Binder design notes: host attachment protein (Rhodomicrobium)

The target is the host attachment protein from Rhodomicrobium, and the binder is a 94-residue minibinder.

Target sequence: MKPIRTYILIADGARARLLLSEGRTKALTEVPSSDERQTLKPDHELERDRPGRVHESANVSRHAIERPDLHQVEKEKFAVALAAKLDKRLENDEFDRLLVVAAPETLGVIRTALSEKLRAVVLGEVPKDLTKVPNGSVREYIGDEFPI

Starting binder sequence: MRRRLFRRLRRQLKYLLRGSNQYYAMMNLATYAEYAVKYVRDPEKRREARELARRFREIAKELEKDFDRELTEEEKEFVRRGADILDEILDEID

Backbone model:
């Protein structure tokens, strides 16, 4: 009898990994080649800081328009890349269900990036950043709300 | 389609019917109901499964518009009863 294979995506805005669950009685294992990372630049390096382009900022400082969160674009790109890789793994029949584990803001970004096919196999979300938690401790933090 | 996964999902609904997990719960229940439509032999139970699938999908679409929306108590009761009915329908596919 074949176990249900659940991928557990553990992510923040700059790193991610996949764990595999094959049922509550087995240890989680790390999925090979699933460790993803990107480096986020400090906000000041992301500003458009060229002379002659920011005429309103020079004269009106602080009152005109709230600047966008420049790291938000990079976090969105990272989530889109994660979703594309998960689509490939689903096409390759690597897993049956998906659990998404990330802080609430990151969950929203990932949710928007998931394809309809991926959304259809998501069991749910765990609103915790477990990116720095050792694999052997992850079940403790996820708890027993999901059938994994 | 794994029946024991459905039964565990149904048992956990009291924890899952909140926040964004309400959306995923509706999507999952709809998927099982649609599976039942394909494979159950009893025409009456197939009709019940089709109505459950339609309603779960409808609720999921409403939740996509506002993931902060909480299901009403009436909606939660429908979902719980619908999952119980679906469990009985799925039992006949073996």
């Amino acid at each position: 009898m074949k176990p249900i294979r659940t991928y557990i995506l553990i992510a923040d805005g700059a790193r991610a990994r996949l764990l595999l669950s094959e049922g509550r009685t087995k240890a989680l294992t790390e999925v090979p080649s699933s460790d993803e990372r990107q480096t986020l630049k400090p906000d000041h390096e992301l500003e458009r800081d060229r002379p002659g382009r920011v005429h309103e900022s020079a004269n009106v400082s602080r009152h005109a328009i709230e600047r966008p969160d420049l790291h938000q674009v990079e976090k969105e790109k990272f989530a889109v890349a994660l979703a594309a890789k998960l689509d490939k793994r689903l096409e390759n029949d690597e897993f049956d269900r998906l659990l998404v584990v990330a802080a609430p803001e990151t969950l929203g970004v990932i949710r928007t990036a998931l394809s309809e096919k991926l959304r259809a196999v998501v069991l749910g979300e765990v609103p915790k950043d477990l990116t720095k938690v050792p694999n052997g401790s992850v079940r403790e933090y996820i708890g027993d709300e999901f059938p994994i | 389609m794994r029946r024991r996964l459905f039964r565990r999902l149904r048992r956990q609904l009291k924890y899952l019917l909140r926040g964004s997990n309400q959306y995923y719960a509706m999507m999952n229940l709809a998927t099982y109901a649609e599976y039942a439509v394909k494979y159950v032999r009893d025409p009456e139970k197939r009709r019940e499964a089709r109505e459950l699938a339609r309603r779960f999908r409808e609720i999921a679409k409403e939740l996509e518009k506002d993931f902060d929306r909480e299901l009403t108590e009436e909606e939660k009761e429908f979902v719980r009863r619908g999952a119980d009915i679906l469990d009985e329908i799925l039992d006949e596919i073996d």

All structures and effects described here were computed from models and interface scores; none was measured by experiment.

1. The first candidate carried N28Q, in the binder's second helix. Asn28 hydrogen-bonded to the backbone of the target's Val122. The replacement gave a better predicted binder and became the parent. Gln28 kept that bond and added one to target Arg97, probably because its side chain is longer but still a neutral amide. Elsewhere, binder Met1 now packed on target Lys2, and binder Arg4 reached target Met1 and the backbone of Lys2. Binder Leu5 lost its contacts with target Leu123 and Pro147, while binder Arg8 no longer sat close to the like-charged target Arg24.

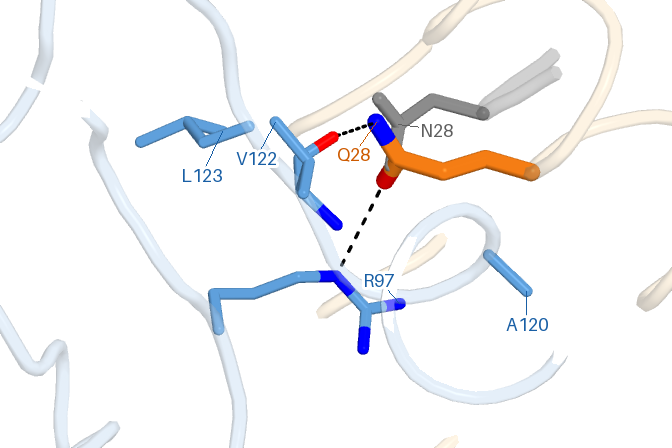
Close-up of N28Q, with the old side chain in gray, the new one in orange and target residues Arg97, Ala120, Val122 and Leu123 in blue. Throughout, dashed lines are the polar contacts of just the one model drawn; the description keeps to bonds found in a majority of the models.

2. The next candidate tested R57N in the third helix, where Arg57 formed a salt bridge with target Glu116. Predicted binding was greatly reduced, and the parent stayed as it was. Asn57 made no lasting contact with the target, and the whole binder shifted in its modelled position. Binder Gln28 gained a hydrogen bond to the backbone of target Leu123, but the contacts of binder Met1 and Arg4 with target Met1 and Lys2 disappeared. The likely reason is charge: asparagine is neutral and cannot pair with a glutamate as arginine does.

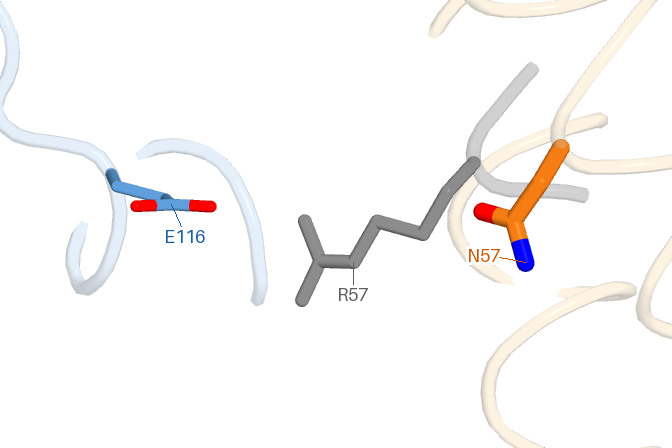
Close-up of R57N, with target residue Glu116.

3. Y24H changed a residue of the second helix. In the parent, Tyr24 packed against target Arg119, Val122 and Glu125 and hydrogen-bonded to Glu125. The predicted effect was strongly negative, so the replacement was dropped. The model did not settle on a reliable placement for this candidate, and the new contacts of His24 cannot be described. Histidine is still aromatic, but it has a smaller ring and lacks tyrosine's hydroxyl, which may leave this broad contact poorly filled.

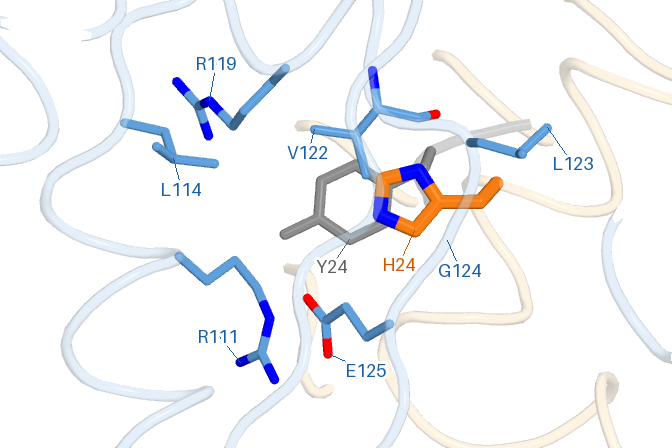
Close-up of Y24H, with target residues Arg111, Leu114, Arg119, Val122, Leu123, Gly124 and Glu125.

4. E64K reversed a charge in the third helix, where Glu64 formed a salt bridge with target Arg119. The calculation strongly disfavored this candidate, and the parent was retained. Its modelled position was too uncertain for contacts to be read from it. Even so, a plausible reason is simple: lysine would put a positive charge where the parent offered a negative one to an arginine.

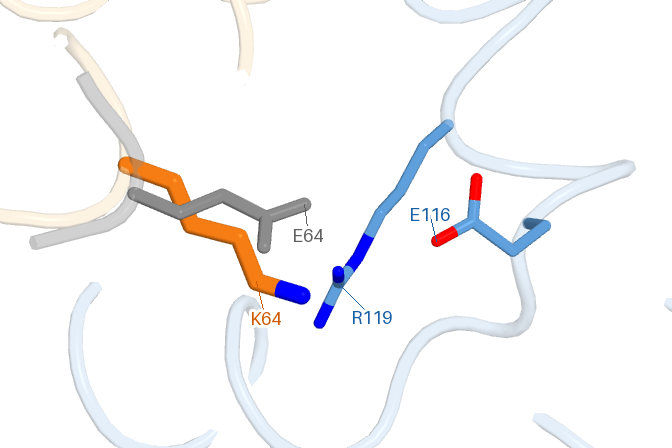
Close-up of E64K, with target residues Glu116 and Arg119.

5. M27E introduced an acid into the second helix in place of Met27, which packed on target Arg119. The candidate was predicted to bind far more weakly, and Met27 was kept. Again there was no dependable model of the new interface. An acid near an arginine might look attractive, so charge alone does not account for the result. Losing a nonpolar side chain that lay against Arg119 may be part of it, but the contacts do not settle the question.

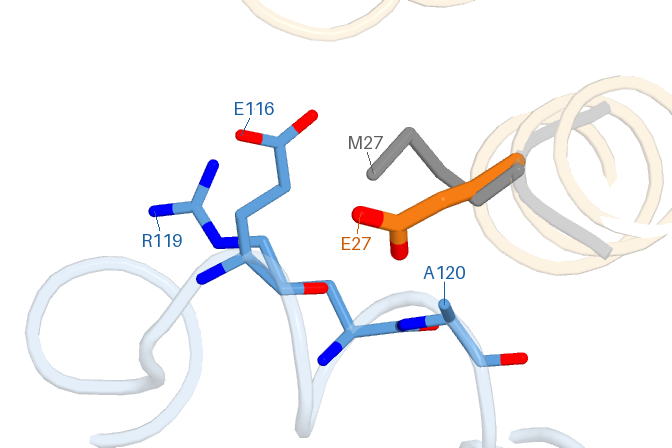
Close-up of M27E, the variant laid onto the earlier design's pose, with target residues Glu116, Arg119 and Ala120.

6. E64N returned to the third helix and the salt bridge between binder Glu64 and target Arg119, this time with a neutral side chain. It was a much poorer predicted binder than the parent, which did not change. Asn64 made only marginal contact with Arg119. Asparagine is shorter than glutamate and uncharged, so it probably could not replace the salt bridge. With E64K, this suggests that removing the negative charge is costly even when no positive charge takes its place.

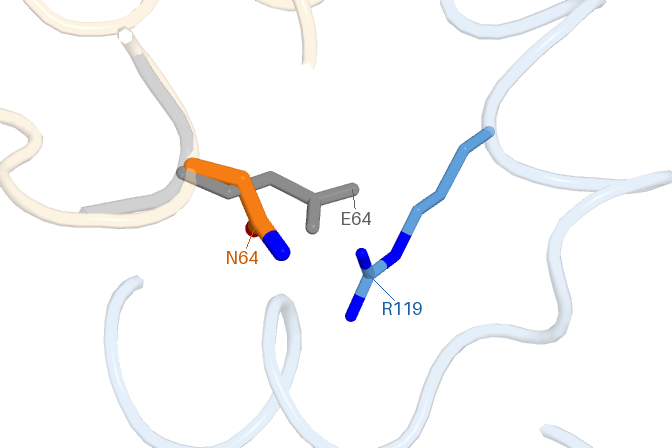
Close-up of E64N, with target residue Arg119.

7. F67M altered a loop residue, Phe67, that packed on target Arg111. The replacement was favored by the calculation, and it joined N28Q in the parent. Met67 packed on the same arginine, while binder Tyr15 lost its packing on target Glu145. The listed contacts therefore do not explain the gain. One possibility is that methionine, nonpolar but more flexible than phenylalanine, fits better along the arginine side chain.

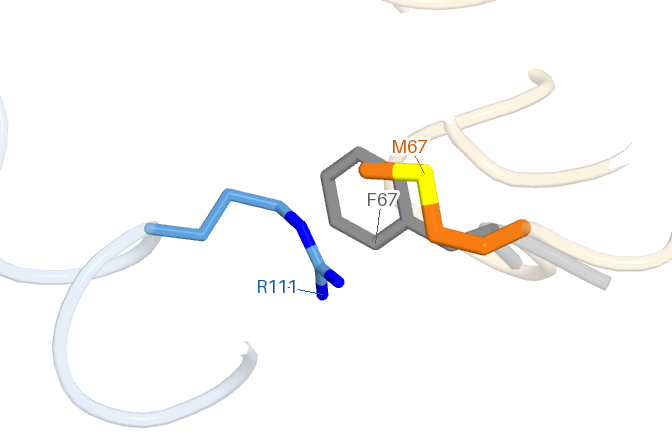
Close-up of F67M, with target residue Arg111.

8. L16A trimmed a side chain in the first helix. Leu16 had only slight contact with target Leu123 and Phe146. Predicted binding was nevertheless much reduced, and the parent was left alone. Ala16 had no lasting contact, and other binder residues lost theirs: Tyr24 with target Arg111, Met27 with Arg119, and Gln28 its hydrogen bond to Arg97. Since Leu16 touched so little directly, the loss of its nonpolar bulk may have acted mostly through these neighbors.

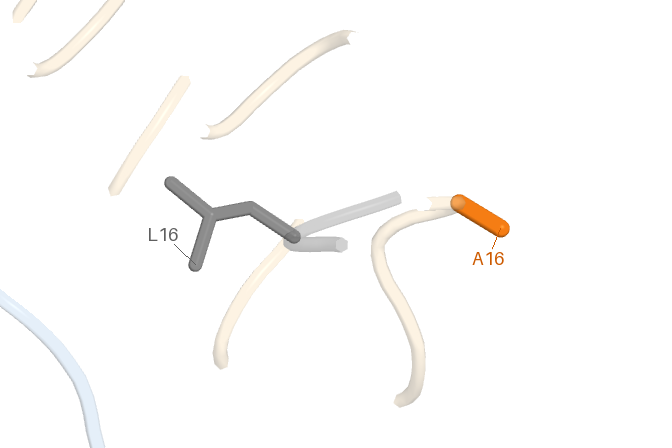
Close-up of L16A, the old binder laid onto the new pose, with no target residue close enough to be drawn.

9. Q28K revisited the second-helix position changed in the first candidate. Gln28 hydrogen-bonded to target Arg97 and to the backbone of target Val122. The predicted effect was strongly negative, and Gln28 remained. The model gave no trustworthy arrangement for Lys28. A likely reason is that lysine, though long enough, brings a positive charge towards Arg97, where the neutral amide had been able to hydrogen-bond.

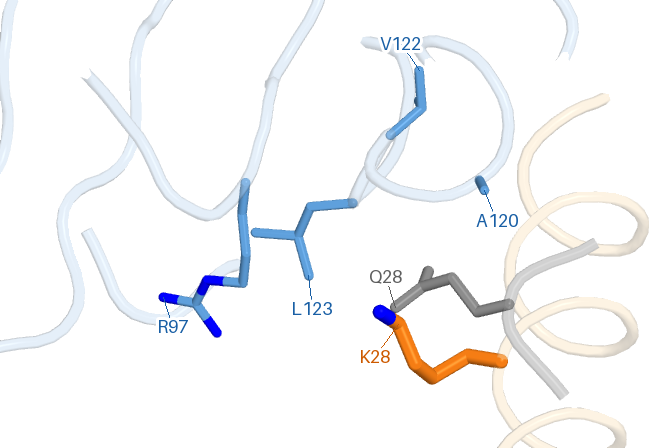
Close-up of Q28K, with target residues Arg97, Ala120, Val122 and Leu123.

10. Y24L tried an aliphatic side chain at Tyr24 in the second helix. The tyrosine now packed on target Arg111, Arg119, Val122 and Glu125, and hydrogen-bonded to Glu125. This candidate was predicted to bind far more weakly, so Tyr24 stayed. Its placement was again unreliable. Leucine is nonpolar but has neither an aromatic ring nor a hydroxyl; along with Y24H, the result suggests that this site uses both the size and the hydrogen bonding of tyrosine.

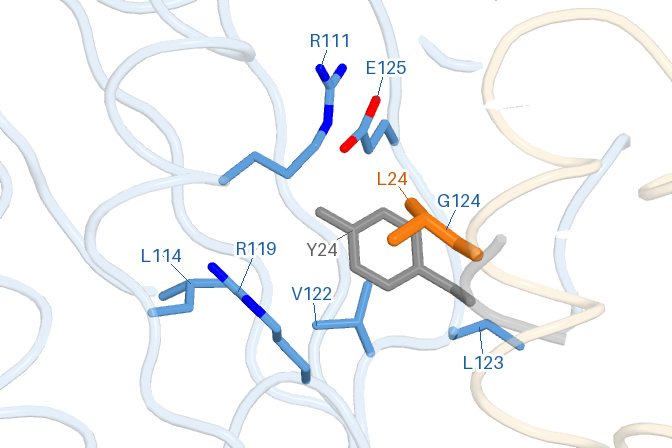
Close-up of Y24L, with target residues Arg111, Leu114, Arg119, Val122, Leu123, Gly124 and Glu125.

11. R18S changed the loop between the first two helices, where Arg18 formed a salt bridge with target Glu145. It was strongly disfavored by the calculation and was not adopted. Ser18 made no lasting contact. Binder Tyr24 also lost its packing on target Arg119, and binder Gln28 its hydrogen bond to target Arg97. Serine is small and uncharged, so the loss of the salt bridge is the most direct explanation.

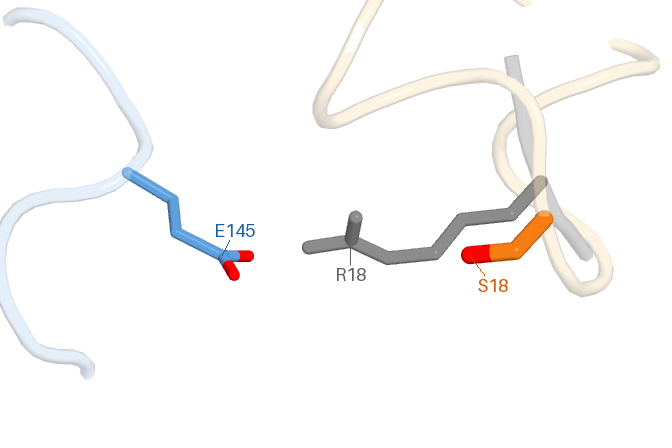
Close-up of R18S, with target residue Glu145.

12. R18L put a larger, nonpolar side chain at the same loop position, again replacing the partner of target Glu145. The candidate was a much poorer predicted binder, and Arg18 was kept. Leu18 had no lasting contact with the target, although binder Asn21 gained packing on target Gly124. Leucine has more bulk than serine but still no charge, which fits the view that the positive charge is what matters here.

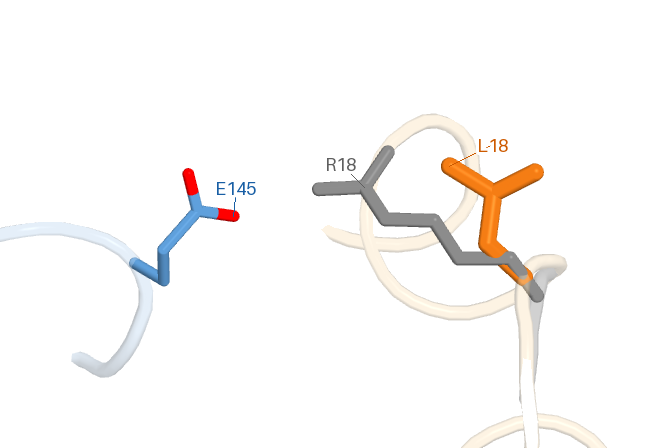
Close-up of R18L, with target residue Glu145.

13. Y23W exchanged one aromatic residue for another in the second helix. Tyr23 packed on target Arg119 and hydrogen-bonded to it. Predicted binding fell sharply, and the parent was unchanged. No reliable arrangement emerged for Trp23. Tryptophan keeps the aromatic character but is bulkier and has no hydroxyl, so either a poor fit or the lost hydrogen bond could be responsible.

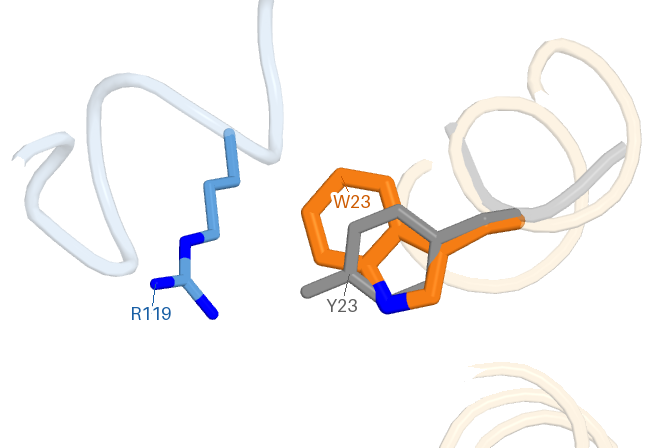
Close-up of Y23W, the variant laid onto the earlier design's pose, with target residue Arg119.

14. S20R placed a long, charged side chain near the start of the second helix, where Ser20 hydrogen-bonded to target Glu125. The predicted effect was strongly negative, and Ser20 was retained. Arg20 lay close to target Arg111, a like charge, and did not keep the bond to Glu125. Binder Leu5 gained packing on target Asp96 and binder Asn21 on Phe146, but binder Arg8 moved near the like-charged Arg97 and lost Ile4 and Pro147, while binder Tyr24 lost Arg119. Repulsion between arginines probably contributed.

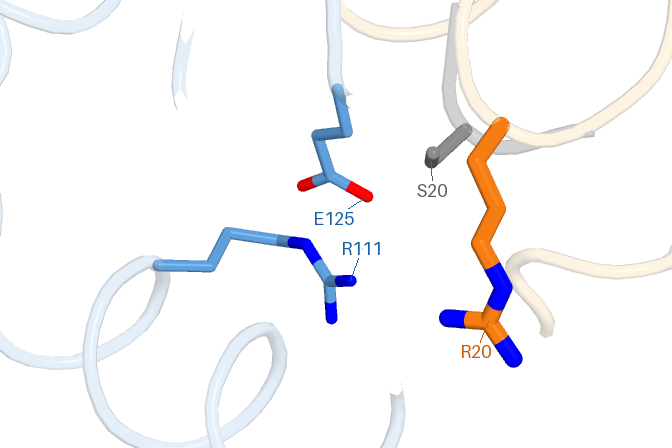
Close-up of S20R, with target residues Arg111 and Glu125.

15. N21V replaced a polar residue of the second helix. Asn21 hydrogen-bonded to the backbone of target Glu125. The candidate was predicted to bind far more weakly and was set aside. Val21 packed on target Phe146, and binder Ser20 switched to the backbone of Glu125, but binder Arg18 lost its salt bridge with target Glu145 and binder Arg8 its packing on Pro147. Valine's side chain cannot hydrogen-bond, and its new nonpolar contact apparently did not compensate.

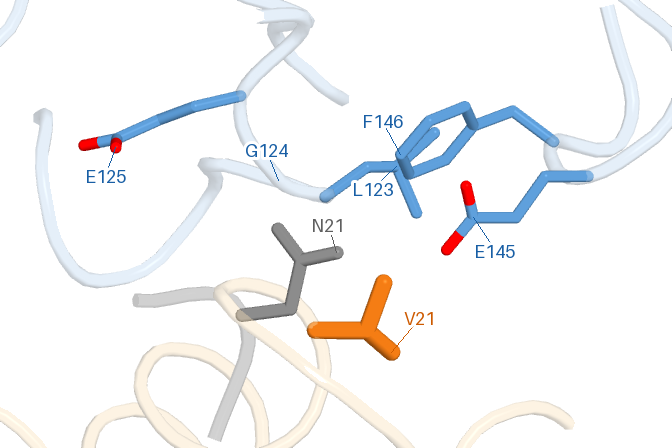
Close-up of N21V, with target residues Leu123, Gly124, Glu125, Glu145 and Phe146.

16. M67Q tested a polar side chain of similar length at the loop position where Met67 packed on target Arg111. The calculation strongly disfavored it, and Met67 stayed. The model did not produce a confident interface. Because glutamine is about as long as methionine, polarity is the likelier problem: phenylalanine and methionine, the other residues tried here, are both nonpolar.

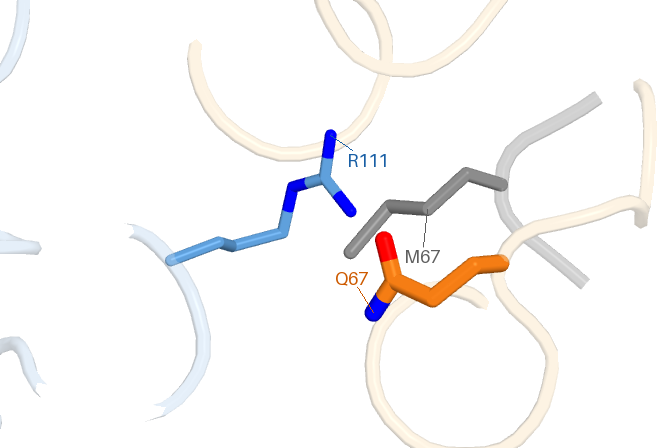
Close-up of M67Q, with target residue Arg111.

17. Y15R put a positive charge in the first helix at Tyr15, which had only a faint contact with target Glu145. This was a much poorer predicted binder, and the parent was kept. Arg15 made equally faint contact with target Asp144 and Glu145, so the opposite charges did not yield a firm interaction. Binder Arg18 lost its salt bridge with Glu145, and binder Gln28 its hydrogen bond to Arg97. Competition between the two binder arginines for the same acid is possible, but unproven.

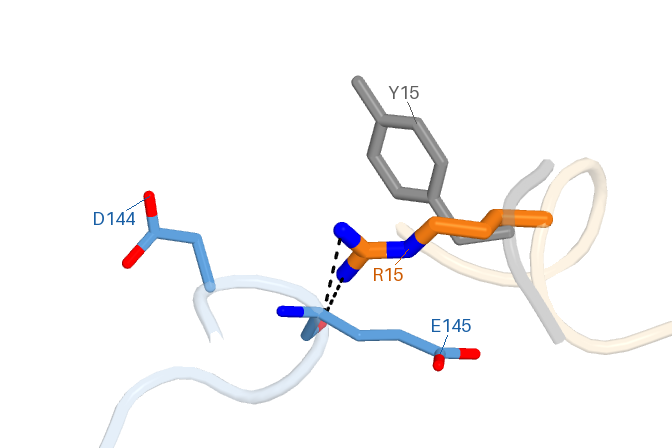
Close-up of Y15R, with target residues Asp144 and Glu145.

18. M1N changed the binder's first residue, Met1, which packed on target Lys2 and Ile4. Predicted binding was greatly reduced, and the replacement was rejected. Asn1 made no lasting contact with the target. Asparagine is shorter and more polar than methionine, so it probably could not replace the nonpolar packing at this edge.

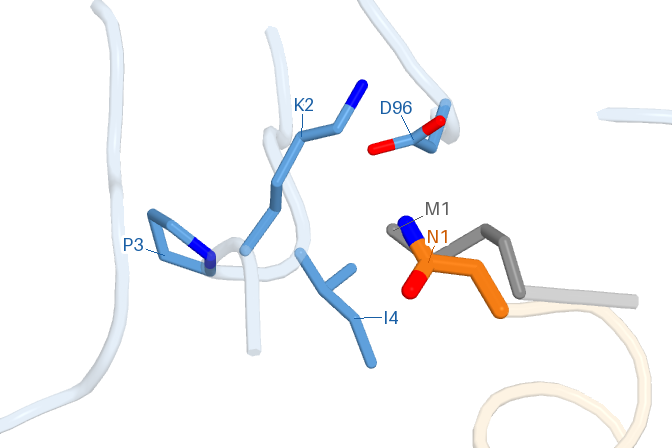
Close-up of M1N, with target residues Lys2, Pro3, Ile4 and Asp96.

The best design overall was therefore the parent carrying N28Q and F67M, a far better predicted binder than the starting design.

Final binder sequence: MRRRLFRRLRRQLKYLLRGSNQYYAMMQLATYAEYAVKYVRDPEKRREARELARRFREIAKELEKDMDRELTEEEKEFVRRGADILDEILDEID

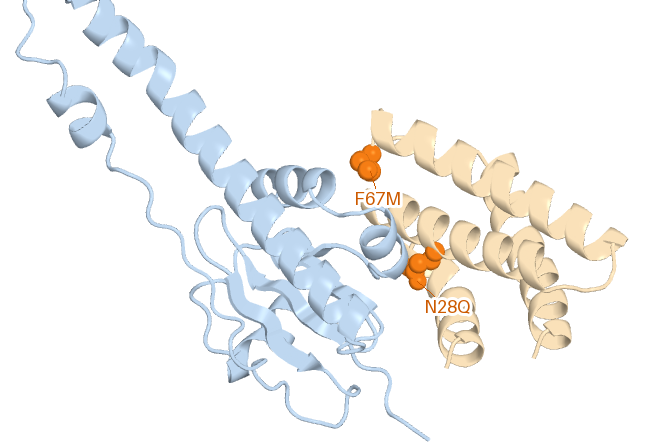
The whole final complex, with the target in pale blue, the binder in pale orange and the side chains that differ from the start as orange spheres.

What this target wants from a binder

The predictions favor a second helix rich in polar and aromatic contacts. Position 28 favors a long, neutral amide that can reach target Arg97 and the backbone of Val122; lysine was disfavored. Tyrosine is favored at 23 and 24, where other aromatic or nonpolar residues fell short. Small Ser20 and hydrogen-bonding Asn21 suit the stretch around target Glu125.

Charges need to match their partners: arginine at 18 for target Glu145, arginine at 57 for Glu116, and glutamate at 64 for Arg119. Neutral replacements were disfavored at all three.

Nonpolar side chains are favored at 1, 16, 27 and 67, with methionine preferred to phenylalanine at 67. The reasons are less certain at 16, which touches little directly, and at 27, where only glutamate was tried. Tyr15 is also favored over arginine, though its contacts do not show why.

The predictions advise against adding positive charge near target Arg97, Arg111 or Arg119, and against assuming that an opposite charge near the target will form a useful contact.